Interviewer: The starting design is a nanobody against a bacterial precorrin-8X methylmutase, with both chains numbered sequentially.

Target: MDKGLSIEKESFDIIEQNVDLSKFSDEEKIVVKRVIHASGDFDFAKQIILSNNWLTNFKKIIQTKPAVVCDVNMVKAGITEKYLKVSGLKTHCFISDESIKELAKLKGKTRAETSIEHAFENFDNIIFVIGNAPTALLKVIELNSLYTDKNIFVLGFPVGFVKAAESKEMLTKTDIPFITNKGTKGGSGIAAAAFNALIKVYFNV

Starting nanobody: EVQLVESGGGLVQAGGSLRLSCVASGITISQRIMAWYRQPPGNERDWVATIMRRLTVGADSVKGRFTVSRDNAKNTLYLQMNSLEPEDTATYYCWDNTHEIWGQGTLVTVSS

The two are predicted to dock like this:
């Protein structure tokens, strides 16, 4: 018996009954419902922000076989293995690599900052999946302004009381394609759910 | 030891201008993500503006009125505040993203 699919369908039905989704396109509804499902929080419908032309930009970057870079291992663990197989994409998380820890110490930087620098140095096309650290998101914004030859898409869901909210607000003021939310809420489960929703939208799985 | 020391606060009339300074020691600010925050009386700390190596971004509430800059030779971050309004009354804090430290704050009072 597939209780996981039954519970998910029931959750989506409850979401439809309790949340006004009329402002969202069909593709946006897939993303919003998965984020609400992962968080258990109907208020995400009011908080989510999608950049102009987010779907067009996602379709462009996904065709490049981008690197999928997660800020923490919990985000990477939440990405559905079936969706990685269907898409042919590889996930990365550098935060716990010994070389990153040592380089961060040598440079006087956080491991989060150093991980993002490493991603920009090693990949040309990147989907960033940020589910924890505001400092990682701020570094993505900074390095995107410095690396004019890189192509990125950001799922920005860091969590925390003060610093997370402004990092996401800063993201919305850039020309980076993104999906994020306003406020202090976020987390690894939400970030992973948003990524999984994008794969579902594009690959129709 | 990393320290941030804010100064330049004071009493100013509505419509006036003020420049805040944040002198850093123990770090070189030229390559760092740094920010200004403010805390209005009886309220939570609010983001004002952030400066990066090639980019500055400010909150909507101060857009067009406040400008963040730095002087690398003096290792000092500035906040130029123009067209001040009574709602800008707050203690203003400097922030360093890497060390996640605050300065002690400088009080700005805008009278009507």
């Amino acid at each position: 018996m597939d209780k996981g699919l039954s519970i998910e369908k029931e959750s989506f039905d409850i979401i439809e009954q309790n949340v006004d989704l009329s402002k969202f396109s069909d593709e946006e509804k897939i993303v919003v419902k998965r984020v609400i499902h992962a968080s258990g929080d109907f208020d995400f419908a009011k908080q989510i922000i999608l950049s102009n032309n987010w779907l067009t930009n996602f379709k462009k970057i996904i065709q490049t076989k981008p690197a999928v870079v997660c800020d923490v291992n919990m985000v990477k663990a939440g990405i559905t293995e079936k969706y990685l197989k269907v898409s042919g994409l590889k996930t990365h998380c550098f935060i716990s690599d010994e070389s990153i820890k040592e380089l961060a110490k040598l440079k006087g930087k956080t491991r989060a900052e150093t991980s993002i620098e490493h991603a920009f140095e090693n990949f040309d096309n990147i989907i960033f999946v940020i589910g924890n650290a505001p400092t990682a998101l701020l570094k993505v914004i900074e390095l995107n302004s410095l690396y004019t030859d890189k192509n990125i898409f950001v799922l920005g869901f860091p969590v925390g009381f003060v610093k997370a909210a402004e990092s996401k607000e800063m993201l919305t003021k850039t020309d980076i394609p993104f999906i994020t939310n306003k406020g202090t809420k976020g987390g690894s489960g939400i970030a992973a759910a948003a990524f999984n929703a994008l794969i579902k939208v594009y690959f129709n799985v | 030891e990393v320290q941030l020391v804010e100064s330049g606060g004071g009493l100013v009339q509505a419509g006036g201008s003020l420049r805040l300074s944040c002198v850093a020691s123990g770090i070189t600010i030229s390559q760092r993500i740094m920010a200004w925050y403010r805390q209005p009386p009886g309220n939570e700390r609010d983001w004002v503006a952030t400066i990066m190596r090639r980019l500055t971004v400010g909150a909507d509430s101060v857009k067009g009125r406040f400008t963040v800059s730095r002087d690398n030779a003096k290792n000092t971050l500035y906040l130029q505040m123009n067209s001040l309004e009574p709602e800008d009354t707050a203690t203003y804090y400097c922030w360093d993203n890497t060390h996640e430290i605050w300065g002690q704050g400088t009080l700005v009072t805008v009278s009507s």

How does it sit?

Designer: Mostly against helices. Its I33 and M52 rest on the target's L138 and E142, while its W47, T50 and V57 cover M170. Binder R53 and D60 form salt bridges with target E142 and K173. Every structure and outcome here is computed, not measured.

Interviewer: What does R to S at position 54, in CDR2, do?

Designer: Predicted affinity decreases. The arginine lies against target L146, and with serine the nanobody has no reliable placement. The starting design remains the running best.

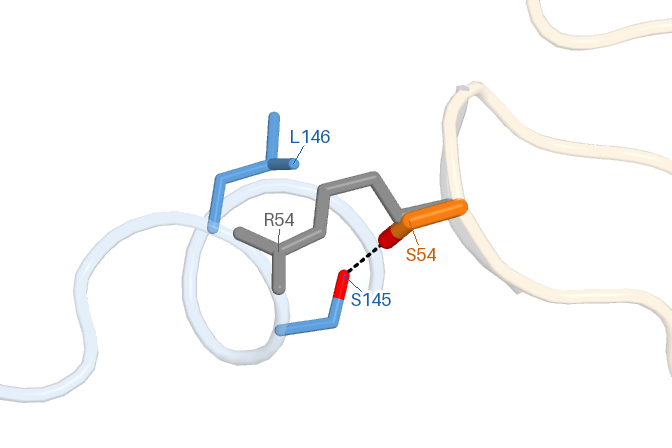
R to S at position 54 near target S145 and L146, with the old side chain gray, the new one orange and target residues blue. These views use one predicted model apiece and draw its polar contacts as dashes; a bond that most other predictions lack is treated as absent in the text.

Interviewer: And R to H at position 53?

Designer: It is predicted to impair binding, so R53 stays. Although close to the target's positive K139, arginine pairs with E142 and touches L146. Histidine, shorter and mostly uncharged, probably cannot replace that salt bridge, and its complex is uncertain.

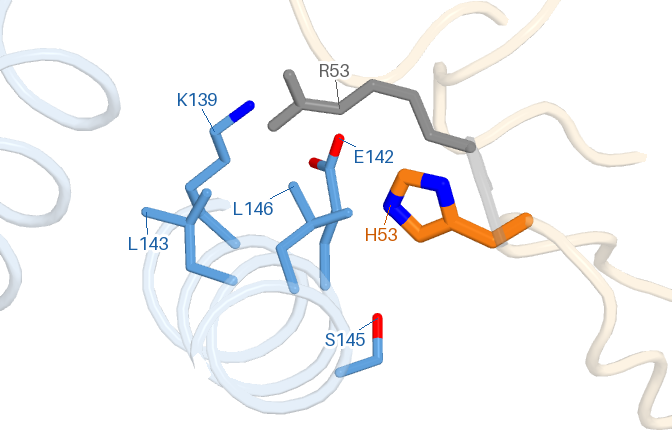
R to H at position 53, with target K139, E142 and L146.

Interviewer: What about N to Y at position 97 with H to Q at position 99, in CDR3?

Designer: The pair is predicted to be beneficial and becomes the running best. Asparagine only grazes the target, whereas tyrosine lies against E113, T135, L138 and K139 and hydrogen-bonds to the T135 backbone. Neither residue at 99 makes lasting contact. A few contacts go elsewhere, including binder T98's hydrogen bond to E113. The ring may fill spare space, but this step cannot separate the two changes.

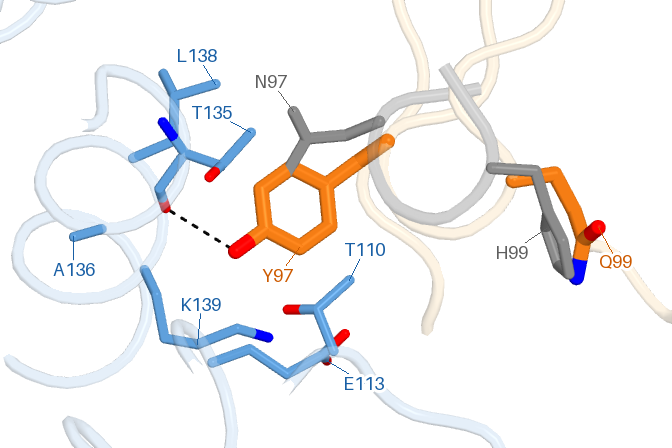
N to Y at position 97 and H to Q at position 99, with target E113, T135, L138 and K139.

Interviewer: Then T to M at position 50 with R to I at position 53?

Designer: Predicted affinity decreases, and both are dropped. Threonine sits against target M170, where methionine may be too bulky, and isoleucine cannot form arginine's salt bridge to E142. No dependable model emerges, and either change could be responsible.

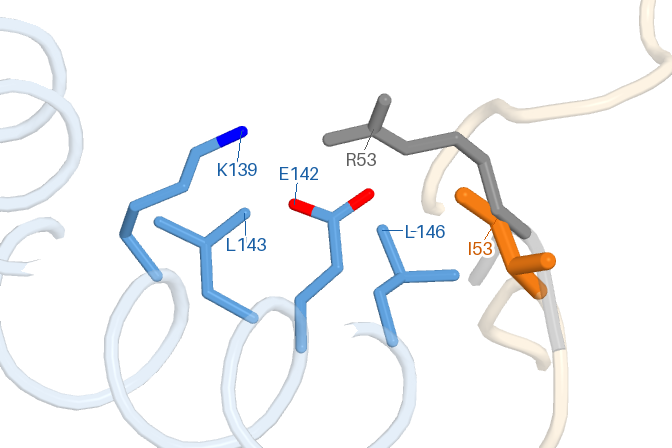
R to I at position 53, with target K139, E142 and L146.

Interviewer: How does I to T at position 33, in CDR1, fare?

Designer: It is predicted to be strongly deleterious, so I33 stays. Isoleucine presses against target E142, while the threonine variant finds no convincing position. A smaller, more polar side chain presumably covers that helix less well.

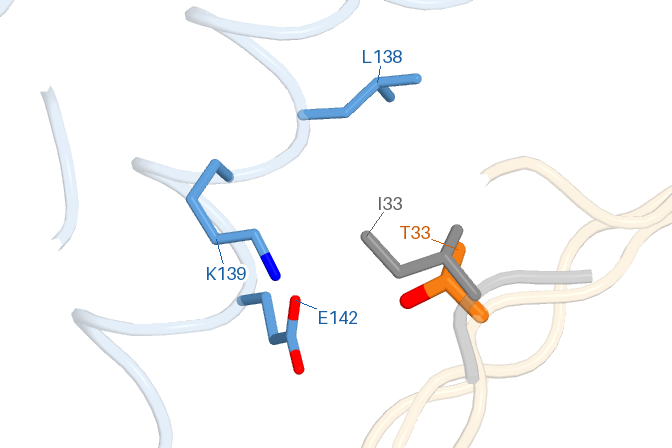
I to T at position 33, with target L138, K139 and E142.

Interviewer: And R to N at position 54?

Designer: Predicted affinity increases, giving a new running best. Asparagine keeps the contact with target L146 and adds a hydrogen bond to the S145 backbone. Binder I33 gains contact with L138 and K139, while Y97 gives up E113, K139 and its bond to T135. The interface shifts, so the benefit may reflect loop seating more than the new bond.

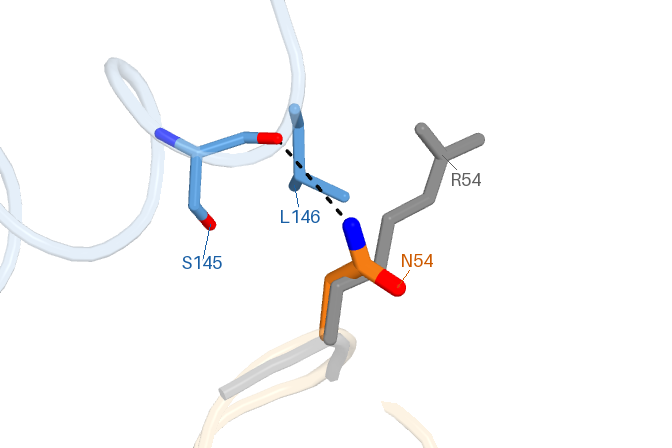
R to N at position 54, with target S145 and L146.

Interviewer: What of I to Q at position 33 with T to Y at position 50?

Designer: Together they are predicted to impair binding severely, and neither is kept. Glutamine puts a polar amide where isoleucine covers target L138, K139 and E142, and tyrosine puts a large ring beside M170. Either might disturb the fit, but the model is too uncertain to say.

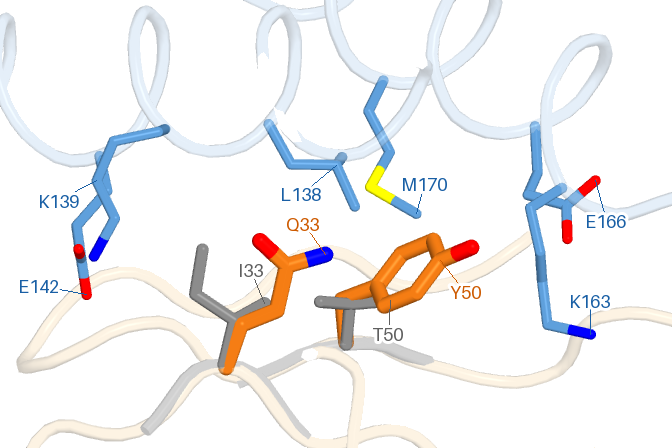
I to Q at position 33 and T to Y at position 50, overlaid on the earlier design's pose, with target L138, E142 and M170.

Interviewer: And T to V at position 50 with L to R at position 55?

Designer: Predicted affinity decreases sharply, leaving the running best unchanged. Valine resembles the threonine on target M170 but lacks its hydroxyl. Leucine only brushes I141 and S145, and arginine brings length and charge there. With no trustworthy placement, the cause stays open.

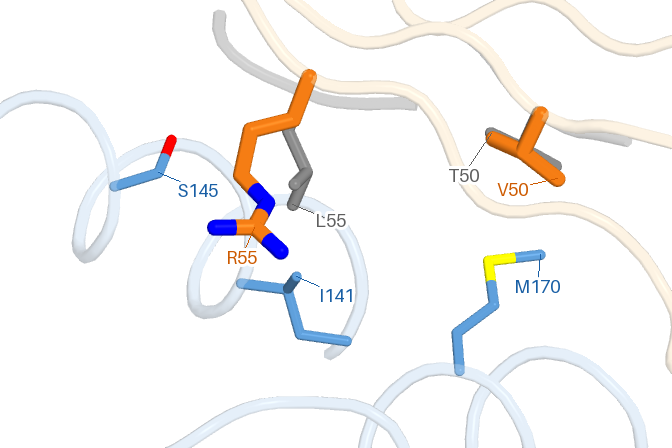
T to V at position 50 and L to R at position 55, overlaid on the earlier design's pose, with target I141, S145 and M170.

Interviewer: What happens with N to S at position 54?

Designer: It is predicted to be highly deleterious, so N54 stays. Asparagine bonds to the target's S145 backbone and touches L146, whereas serine hardly reaches either. Those contacts need not be the whole reason, since the change could also alter the loop's shape.

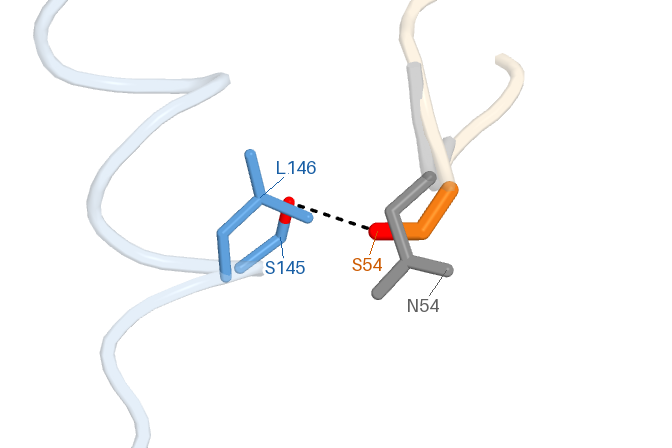
N to S at position 54, with target S145 and L146.

Interviewer: And T to S at position 98?

Designer: This is predicted to improve binding and joins the running best. By now threonine touches target K109 and again hydrogen-bonds to E113. Serine keeps only the bond, while binder R32 and Q99 both gain hydrogen bonds to the target's G108 backbone. Losing a methyl group may let the nanobody settle closer to that loop.

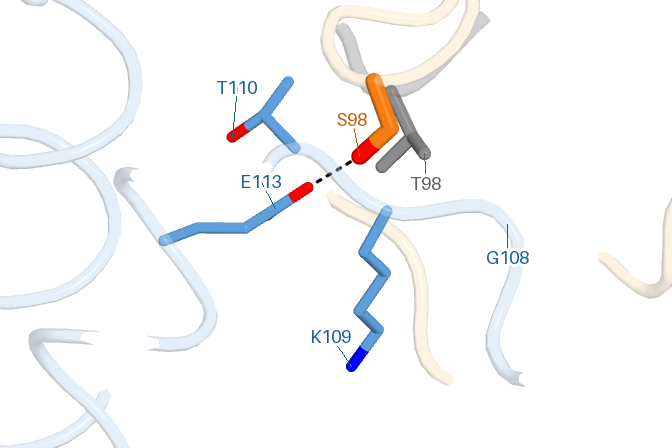
T to S at position 98, with target G108, K109 and E113.

Interviewer: What about R to K at position 32?

Designer: Predicted affinity decreases greatly, and R32 is retained. Lysine keeps both the charge and the bond to the target's G108 backbone. Target K163 loses contact with binder W102 but gains a salt bridge with E100. These contacts don't account for so large a loss.

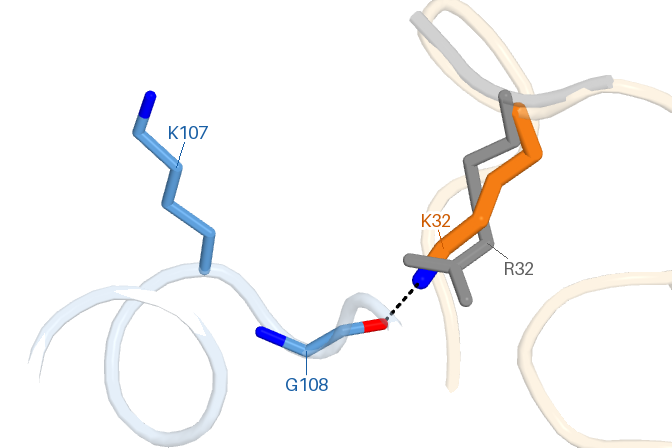
R to K at position 32, with target K107 and G108.

Interviewer: How about Y to E at position 97?

Designer: The change is predicted to impair binding heavily, so it is discarded. Tyrosine now lies against target L138 and K163, and the glutamate variant has no settled position. A carboxylate is probably a poor substitute for a ring beside leucine.

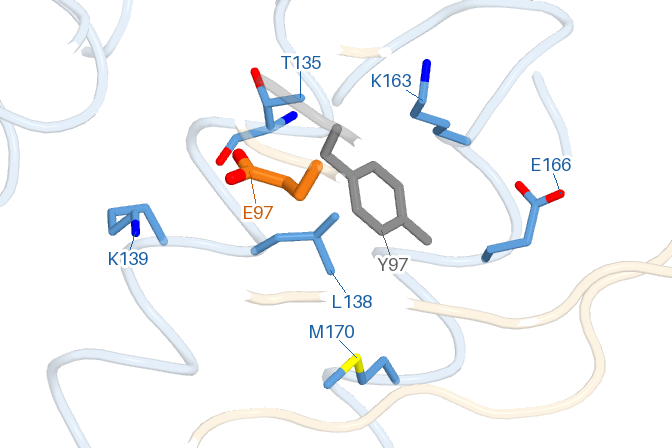
Y to E at position 97, with target L138, K163 and E166.

Interviewer: And N to D at position 54 with Y to R at position 97?

Designer: That pair is predicted to be strongly deleterious, and the running best stands. Aspartate lacks the hydrogen-bond donor that asparagine can offer target S145, and arginine replaces the ring with positive charge near K163. The complex is unreliable, so neither change can be singled out.

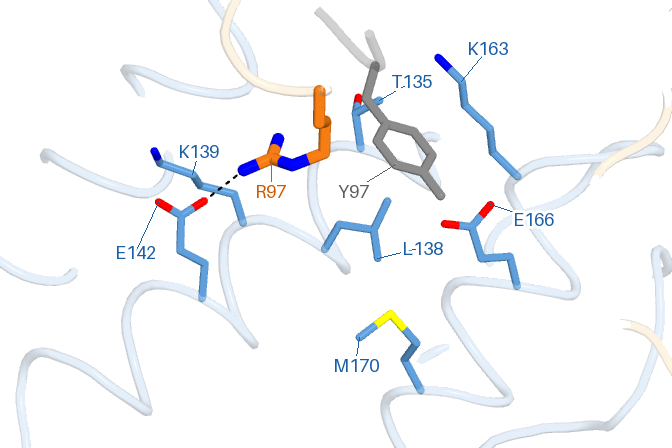
Y to R at position 97, with target L138, K163 and E166.

Interviewer: What does Y to S at position 97 do?

Designer: Predicted affinity decreases, so Y97 stays. Where tyrosine covers target L138 and K163, serine only skims T110, E113, T135 and L138. Binder W95 picks up L138 and E100 touches T110, but R32 loses its bond to G108. Aromatic bulk seems useful here.

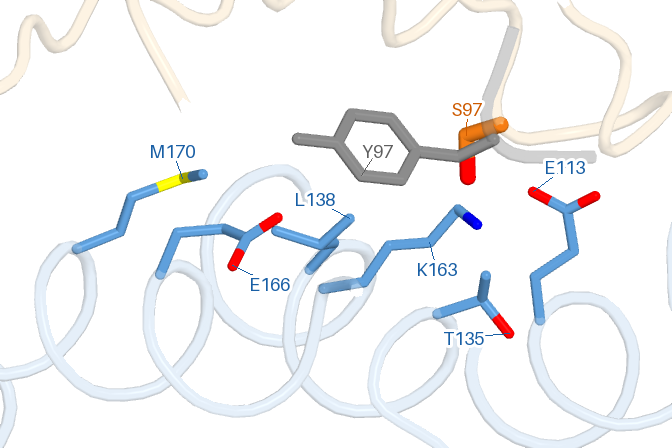
Y to S at position 97, with target E113, T135, L138 and K163.

Interviewer: And N to G at position 54?

Designer: It is predicted to be about neutral, and the running best keeps N54. Glycine gives up the bonds to target S145 and the contact with L146, while binder R32 gains a bond to the K107 backbone. Asparagine's contacts therefore look dispensable. Glycine and asparagine both adopt turn conformations less accessible to serine or arginine, which may explain the pattern.

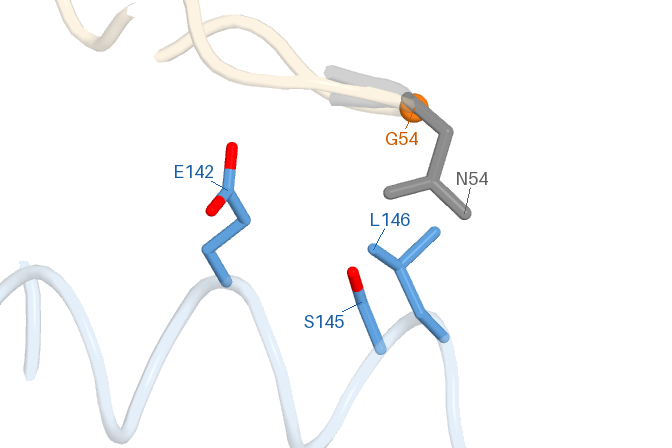
N to G at position 54, with target E142, S145 and L146.

Interviewer: Which design comes out best overall?

Designer: The one carrying N54, Y97, S98 and Q99. Its interface is confidently modelled, and its predicted binding is far better than the starting design's.

Final nanobody: EVQLVESGGGLVQAGGSLRLSCVASGITISQRIMAWYRQPPGNERDWVATIMRNLTVGADSVKGRFTVSRDNAKNTLYLQMNSLEPEDTATYYCWDYSQEIWGQGTLVTVSS

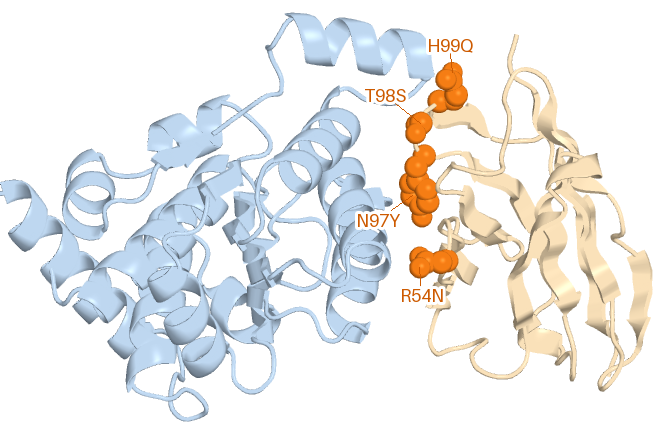
The final complex, with the target pale blue, the binder pale orange and side chains that differ from the start as orange spheres.

Interviewer: So what does this target want from a binder?

Designer: The predictions favor hydrophobic cover on its L138 to E142 stretch from binder I33 and M52, an aromatic ring at 97 against L138 and K163, and arginine at 53 to pair with E142. They favor asparagine or glycine at 54, serine at 98 facing E113, and arginine at 32 beside G108. Binder Y37, W47, V57 and D60 hold the target's E166 to K173 helix, though none is varied, and replacements for T50 fare poorly but only appear in pairs. The predictions argue against polar residues at 33, small or charged ones at 97, serine at 54, losing R53, and assuming lysine can stand in for R32.